Designing an antibody Fv against a DUF306 domain-containing protein

Target, the DUF306 domain-containing protein from Cohaesibacter celericrescens: MKLTFAACLLASNFVSGTSQAQSLPPEQIKSILKLTKANWVAYRNYNGQQLVYFTHLESWKCGLTTVQYGLNDQPLNNNWPLAKCDEKQPNQVTKERPYLAFPLGHVKSIKLKLTFIDQTDSEIVEFKAP

Starting Fv (each chain numbered sequentially, with H: for heavy, L: for light and no prefix for target residues): VH: QVQLQQSGPGLVKPSGTLSLTCAVSGASITSGDLWSWVRQSPGRGLEWIGGIYGVGAAFYSPSLKSRVTMSVDQPKNQFSLHLTSVTAADTAVYYCARQDGFIQYWGQGTLVTVSS VL: DIQLTQSPSSLSVSVGDRVTITCRASQAISDLLAWYQQKPGKAPKLLLYAAGFLESGVPSRFSGSGSGTDFTLTISSLQPEDFATYYCQHYNVYQFFGGGTKVEIK

Predicted starting complex, target first:
Amino acid sequence: MKLTFAACLLASNFVSGTSQAQSLPPEQIKSILKLTKANWVAYRNYNGQQLVYFTHLESWKCGLTTVQYGLNDQPLNNNWPLAKCDEKQPNQVTKERPYLAFPLGHVKSIKLKLTFIDQTDSEIVEFKAP
Amino acid sequence: QVQLQQSGPGLVKPSGTLSLTCAVSGASITSGDLWSWVRQSPGRGLEWIGGIYGVGAAFYSPSLKSRVTMSVDQPKNQFSLHLTSVTAADTAVYYCARQDGFIQYWGQGTLVTVSS
Amino acid sequence: DIQLTQSPSSLSVSVGDRVTITCRASQAISDLLAWYQQKPGKAPKLLLYAAGFLESGVPSRFSGSGSGTDFTLTISSLQPEDFATYYCQHYNVYQFFGGGTKVEIK
């Protein structure tokens, strides 16, 4: 009951239609992040490097406390250092480089776990490099 | 191949409601993309109206939010735009779009004229 | 609100010319900028995203650069099919378009 109906109800009441003076309620951000799992990581090759982007997580950082990751089946021992939430511009991505850079082909996969503001965790999601 | 097919009337009376529907093929409406509407007029160029996730979470342009609603029909794999209290300033070509941050796919466009 | 200012608003150029179009954001937007090409009567077509990444099928004569507030689109050697209007877009949850740059035959 709670997850399905809460997502539908929250969607119809998004405050984000105002002049972006406020972040969405944390429960709505959690629902969006769960819907958009495919966007948590993007792989790109650029200028001889493999880039691993977390831009989507930076857009929704006001609903997150931590982003943990592990490369190539390593344990989730790394943290992505989320930018500080700014409630006046909650969705603004302020990092100049919202990515990690590696030699081409270095990352075969990355596993992520998100911790939401309410202290609950996401499932662990794996993103295989193309 | 993802395709976006628009339908809806091209003529709307002042103070009426503009209603358009976009049918999605080649992808599920619940894919986690933002399904959006953009309009274009000679005086204002391209203007993002808003977008909706397939589960009904919607985001609207601040300048239009008081007059805009969007909805998803999951069984039909469609999403729709409703803009109320229209004036001549709302005359534009309206595009639906599939958005993953940036817009990858655009509908064919529908010219909507607001006129008596 | 984020405002995008494109310069110039129009260009008169010849086939083979190098074309540079700029887009300036009213505040830092990271690399979250896309470029679109639009021909009359057609929907816009994505060219570049993340400031400088080419969309699949876009010719390599198109390139983009920038981060923060200042972005450029470059066409290294203009072809006849490149006469069009070009738009920049900042993309996030909320979307903002530049005013466009019309590239015309001289």

Every structure and outcome here is a computed prediction, and none has been measured.

Trial 1. The binder bearing A to M at position H:57, F to D at L:53, N to L at L:92 and Y to N at L:94 is predicted to fall far short of its parent, the starting design. In the parent, H:A57 rests against F14, L:F53 lies on R44 and Y46, L:N92 hydrogen-bonds to S59 and the N91 backbone, and L:Y94 hydrogen-bonds to S16. The replacements remove two rings and a bonding amide, but the variant cannot be placed reliably, and none can be singled out.

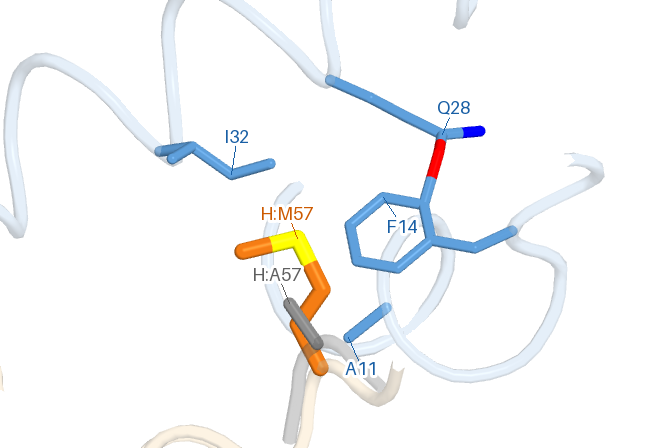
A to M at H:57, overlaid on the parent's pose near A11, F14, Q28 and I32, with the old side chain gray, the new one orange and target residues blue. The close-ups each come from a single predicted structure, whose polar contacts are dashed; the discussion ignores those that don't recur across predictions.

Trial 2. In the modelled complex, the variant with D to Q at position H:100 binds about as favorably as the parent, which is retained. The pose shifts, yet this CDR-H3 residue hydrogen-bonds to N39 as either acid or amide. N39 is neutral, so its partner probably has little need of a charge.

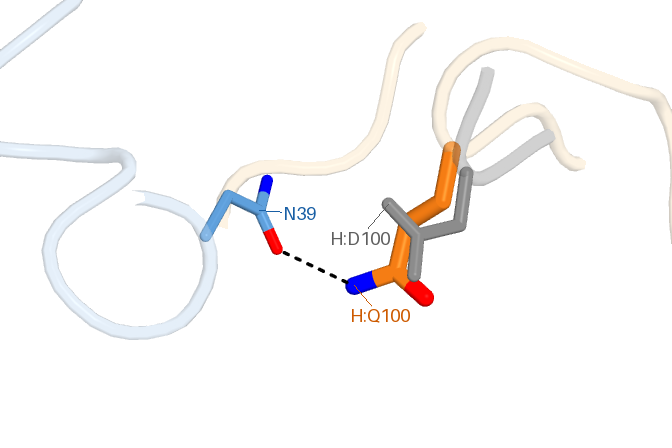
D to Q at H:100, beside N39.

Trial 3. With A to F at position H:58 and F to Y at L:53, predicted affinity is severely compromised, and both are dropped. H:A58 only grazes F14 and S16, while L:F53 leans on the strand residues R44 and Y46. A new ring or an extra hydroxyl might crowd these sites, but without a dependable pose for the variant, that remains a guess.

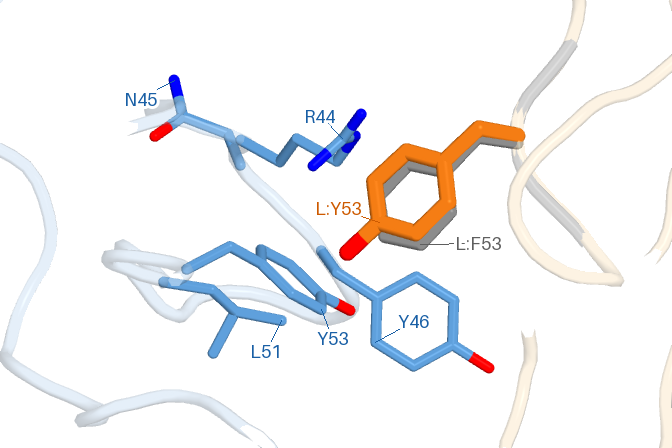
F to Y at L:53, overlaid on the parent's pose among R44, N45, Y46, L51 and Y53.

Trial 4. Relative to the parent, G to S at position H:54 is predicted to favor complex formation strongly, and this variant becomes the parent. The CDR-H2 glycine has no persistent contact, and serine merely brushes the helix residue L35, too little to explain the gain. The pose also shifts, so serine may act by changing the loop's preferred shape and how the Fv sits.

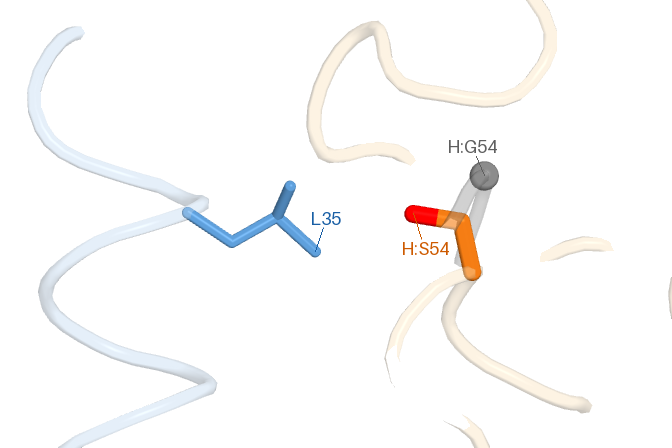
G to S at H:54, beside L35.

Trial 5. Applied to the parent, A to I at position H:57 with G to K at L:52 favors predicted binding, and both are carried forward. In the shifted pose H:A57 touches I32, and the larger isoleucine reaches Q28 too. Lysine, where glycine had no stable contact, lies along Y46 and hydrogen-bonds to target Y53. Elsewhere, L:S30 gains contact with target V93 and H:Y53 loses W60. Either replacement could help by covering more surface.

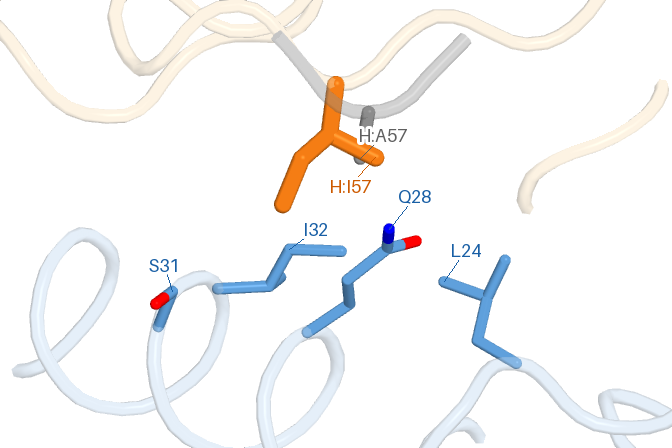
A to I at H:57, with L24, Q28, S31 and I32.

Trial 6. The binder bearing Y to L at position H:53 and D to G at L:31 is predicted to do far worse than the parent, which stays. H:Y53 nestles against I32 and L35, whereas L:D31 only skims target Y53 and P98. The variant has no trustworthy pose. Losing the broad aromatic face is a plausible cause, but glycine could also loosen CDR-L1.

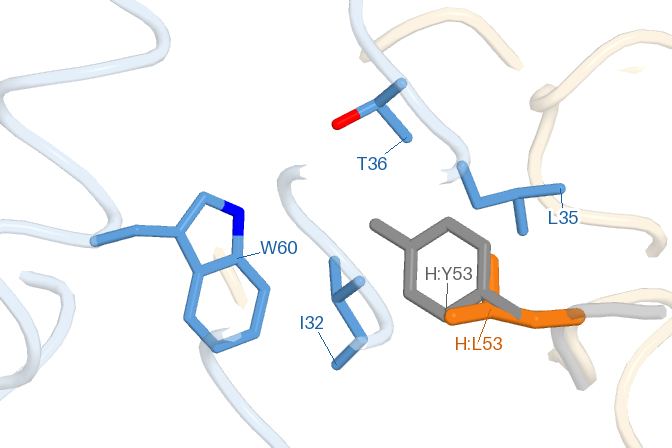
Y to L at H:53, overlaid on the parent's pose near I32, L35, T36 and W60.

Trial 7. In the modelled complex, the variant with G to W at position H:32, Y to L at H:53, I to N at H:57 and N to L at L:92 binds far less favorably than the parent and is discarded. Its placement is uncertain, leaving only the old contacts as a guide. H:G32 sits close to L35, T36 and N39, where tryptophan may not fit. The other replacements alter both the H:53 and H:57 contacts with I32 and remove the amide that bonds to the N91 backbone.

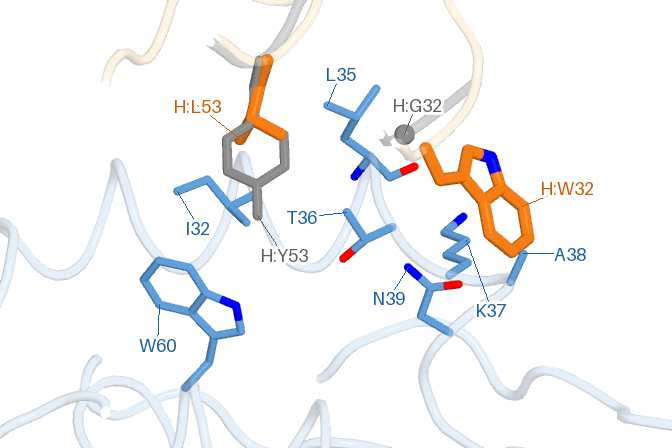
G to W at H:32 and Y to L at H:53, overlaid on the parent's pose near I32, L35, T36, N39 and W60.

Trial 8. With G to I at position H:32, Y to K at H:53, K to W at L:52 and V to Q at L:93, predicted affinity drops steeply, and the parent stands. No convincing pose emerges. Lysine would bring charge to the nonpolar I32 and L35, and glutamine would put a polar group where valine meets W60 and N91. Added bulk at H:32, or at L:52 beside Y46, could also contribute.

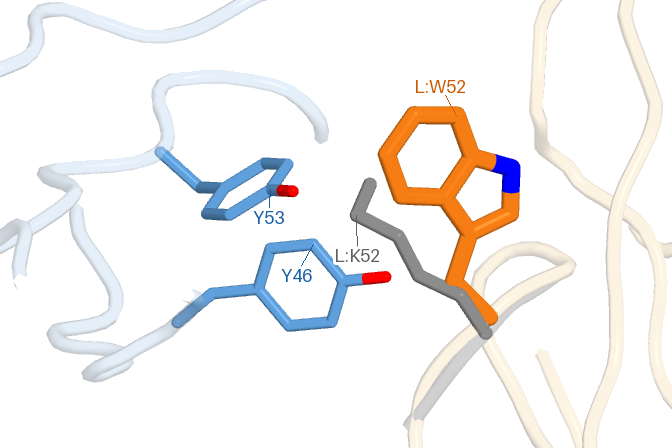
K to W at L:52, overlaid on the parent's pose beside Y46 and Y53.

Trial 9. Relative to the parent, F to M at position H:59 with Y to E at L:49 leaves predicted complex formation about the same, and neither is kept. Phenylalanine touches L24, I32 and W60, while methionine retains only L24. At framework position L:49, a ring resting on R44 gives way to a salt bridge. The pose shifts: H:Y53 regains W60 and L:D31 bonds to target Y53, while L:A28 loses Q92 and L:S30 loses target V93. Gains and losses may simply cancel.

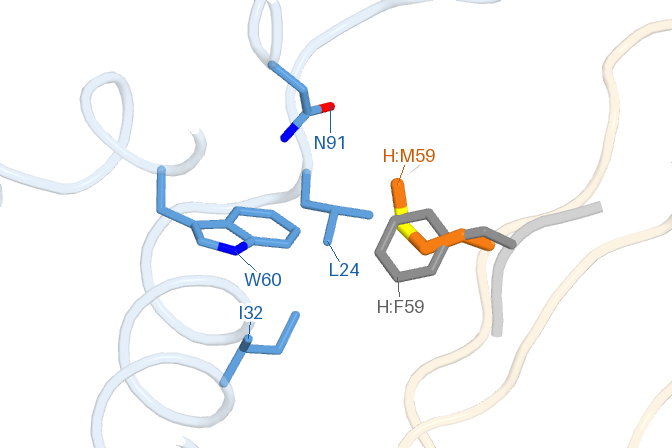
F to M at H:59, with L24, I32, W60 and N91.

Trial 10. Applied to the parent, D to G at position H:100 is roughly neutral for predicted binding, so aspartate stays. The hydrogen bond to N39 dwindles to a glancing contact. That bond apparently adds little, perhaps because water serves both partners about as well.

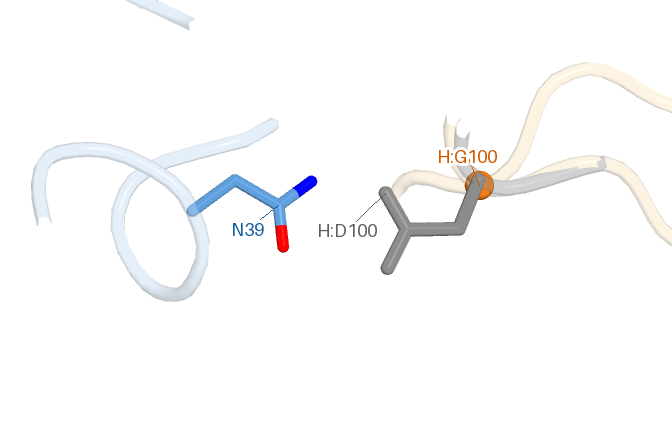
D to G at H:100, beside N39.

Trial 11. The binder bearing Y to V at position H:53, S to P at H:54, V to I at H:55 and D to M at H:100 is predicted to underperform the parent and is set aside. H:V53 loses I32 and scarcely reaches L35, and H:I55 meets S31 instead of L35. Proline brushes L35 as serine does, methionine gives up the N39 bond, and L:D31 gains one to target Y53. Poorer coverage of the helix is a likely cause, although proline may also distort the loop.

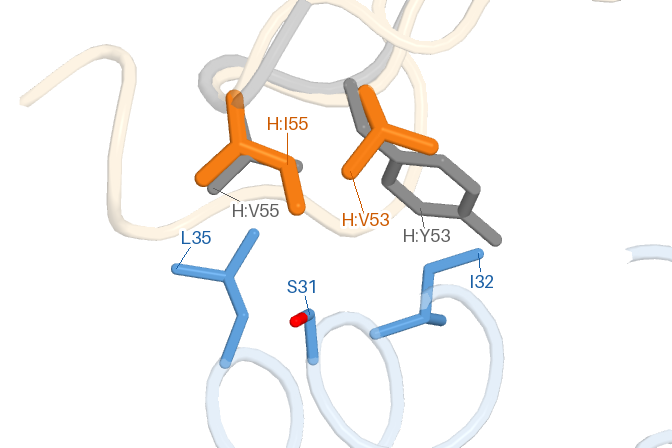
V to I at H:55 and Y to V at H:53, with the parent overlaid on the new pose near S31, I32 and L35.

Trial 12. In the modelled complex, the variant with Y to F at position H:53 binds about as favorably as the parent, which keeps its tyrosine. Phenylalanine preserves the contacts with I32 and L35 and adds W60, so the hydroxyl looks dispensable. The ring may be what matters, since every variant with leucine, lysine or valine here fares worse, though each carries other replacements.

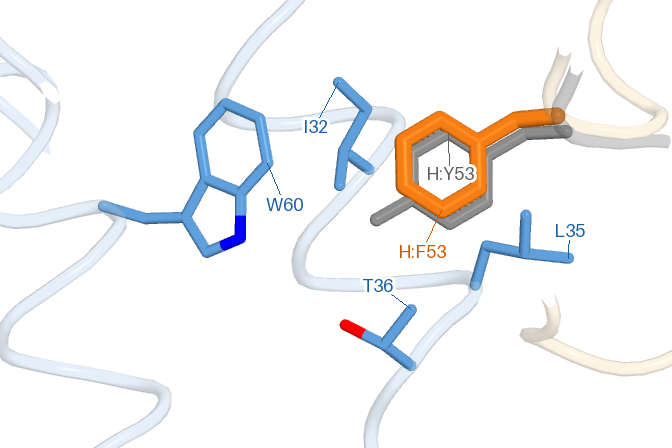
Y to F at H:53, with I32, L35, T36 and W60.

Trial 13. With I to E at position H:57, predicted affinity is compromised, and isoleucine remains. Both side chains lie against Q28 and I32, so the contacts alone do not explain the loss. Presumably a carboxylate pays to shed water beside I32 and finds no positive partner in return.

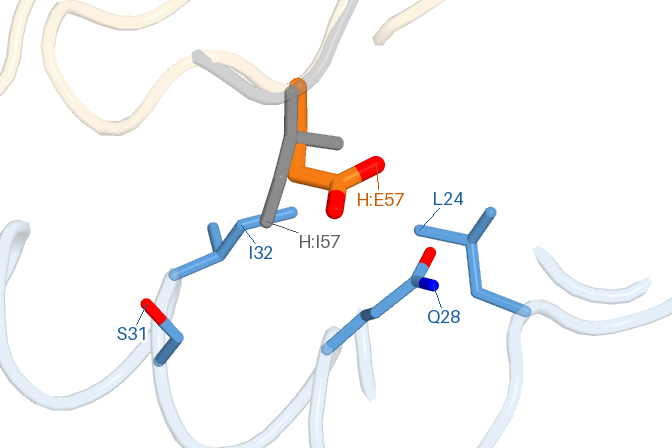
I to E at H:57, with L24, Q28, S31 and I32.

Trial 14. Relative to the parent, T to S at position H:30, F to W at H:102, K to V at L:52 and Q to T at L:95 together are predicted to favor complex formation, and all are kept. Valine holds on to Y46 without lysine's bond to target Y53. Tryptophan just reaches R44, where phenylalanine has no lasting contact. H:30 grazes L35 either way, and L:95 makes no steady contact in either form. These modest differences do not reveal the source of the gain.

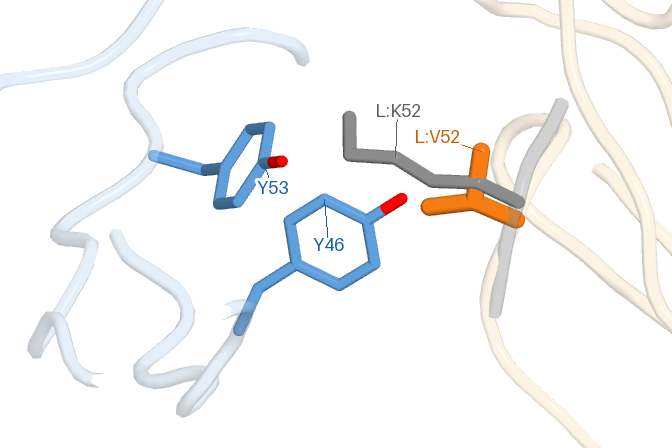
K to V at L:52, beside Y46 and Y53.

The best design comes from trial 14 and is predicted to bind far better than the start, with a confidently modelled interface. It differs from the start in carrying H:S30, H:S54, H:I57, H:W102, L:V52 and L:T95.

Final Fv: VH: QVQLQQSGPGLVKPSGTLSLTCAVSGASISSGDLWSWVRQSPGRGLEWIGGIYSVGIAFYSPSLKSRVTMSVDQPKNQFSLHLTSVTAADTAVYYCARQDGWIQYWGQGTLVTVSS VL: DIQLTQSPSSLSVSVGDRVTITCRASQAISDLLAWYQQKPGKAPKLLLYAAVFLESGVPSRFSGSGSGTDFTLTISSLQPEDFATYYCQHYNVYTFFGGGTKVEIK

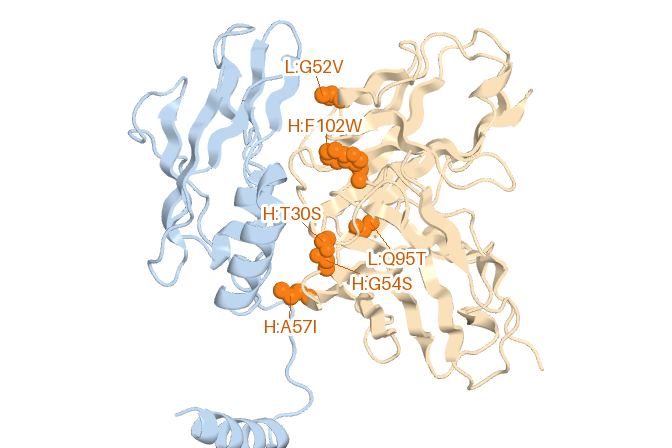
The final complex, with the target pale blue, the binder pale orange and side chains that differ from the start as orange spheres.

The predictions favor a largely nonpolar CDR-H2 against I32, L35 and their neighbors: an aromatic ring at H:53, valine at H:55 and isoleucine at H:57, with H:F59 extending to L24 and W60. Serine at H:54 is the only replacement that improves the design when tried alone. On the light chain, the favored design covers Y46 with valine at L:52, where lysine also serves, and lays L:F53 across R44, Y46 and Y53. L:Q27, the L:A28 backbone, L:S30 and L:N92 hydrogen-bond to the target loop from Q89 to K95, flanked by the nonpolar L:L32 and L:V93. The bond from H:100 to N39 appears optional. The predictions disfavor glutamate at H:57. More tentatively, because the evidence comes from combined replacements, they also disfavor losing the ring at H:53, adding bulk at H:32, and disturbing L:F53 or L:N92.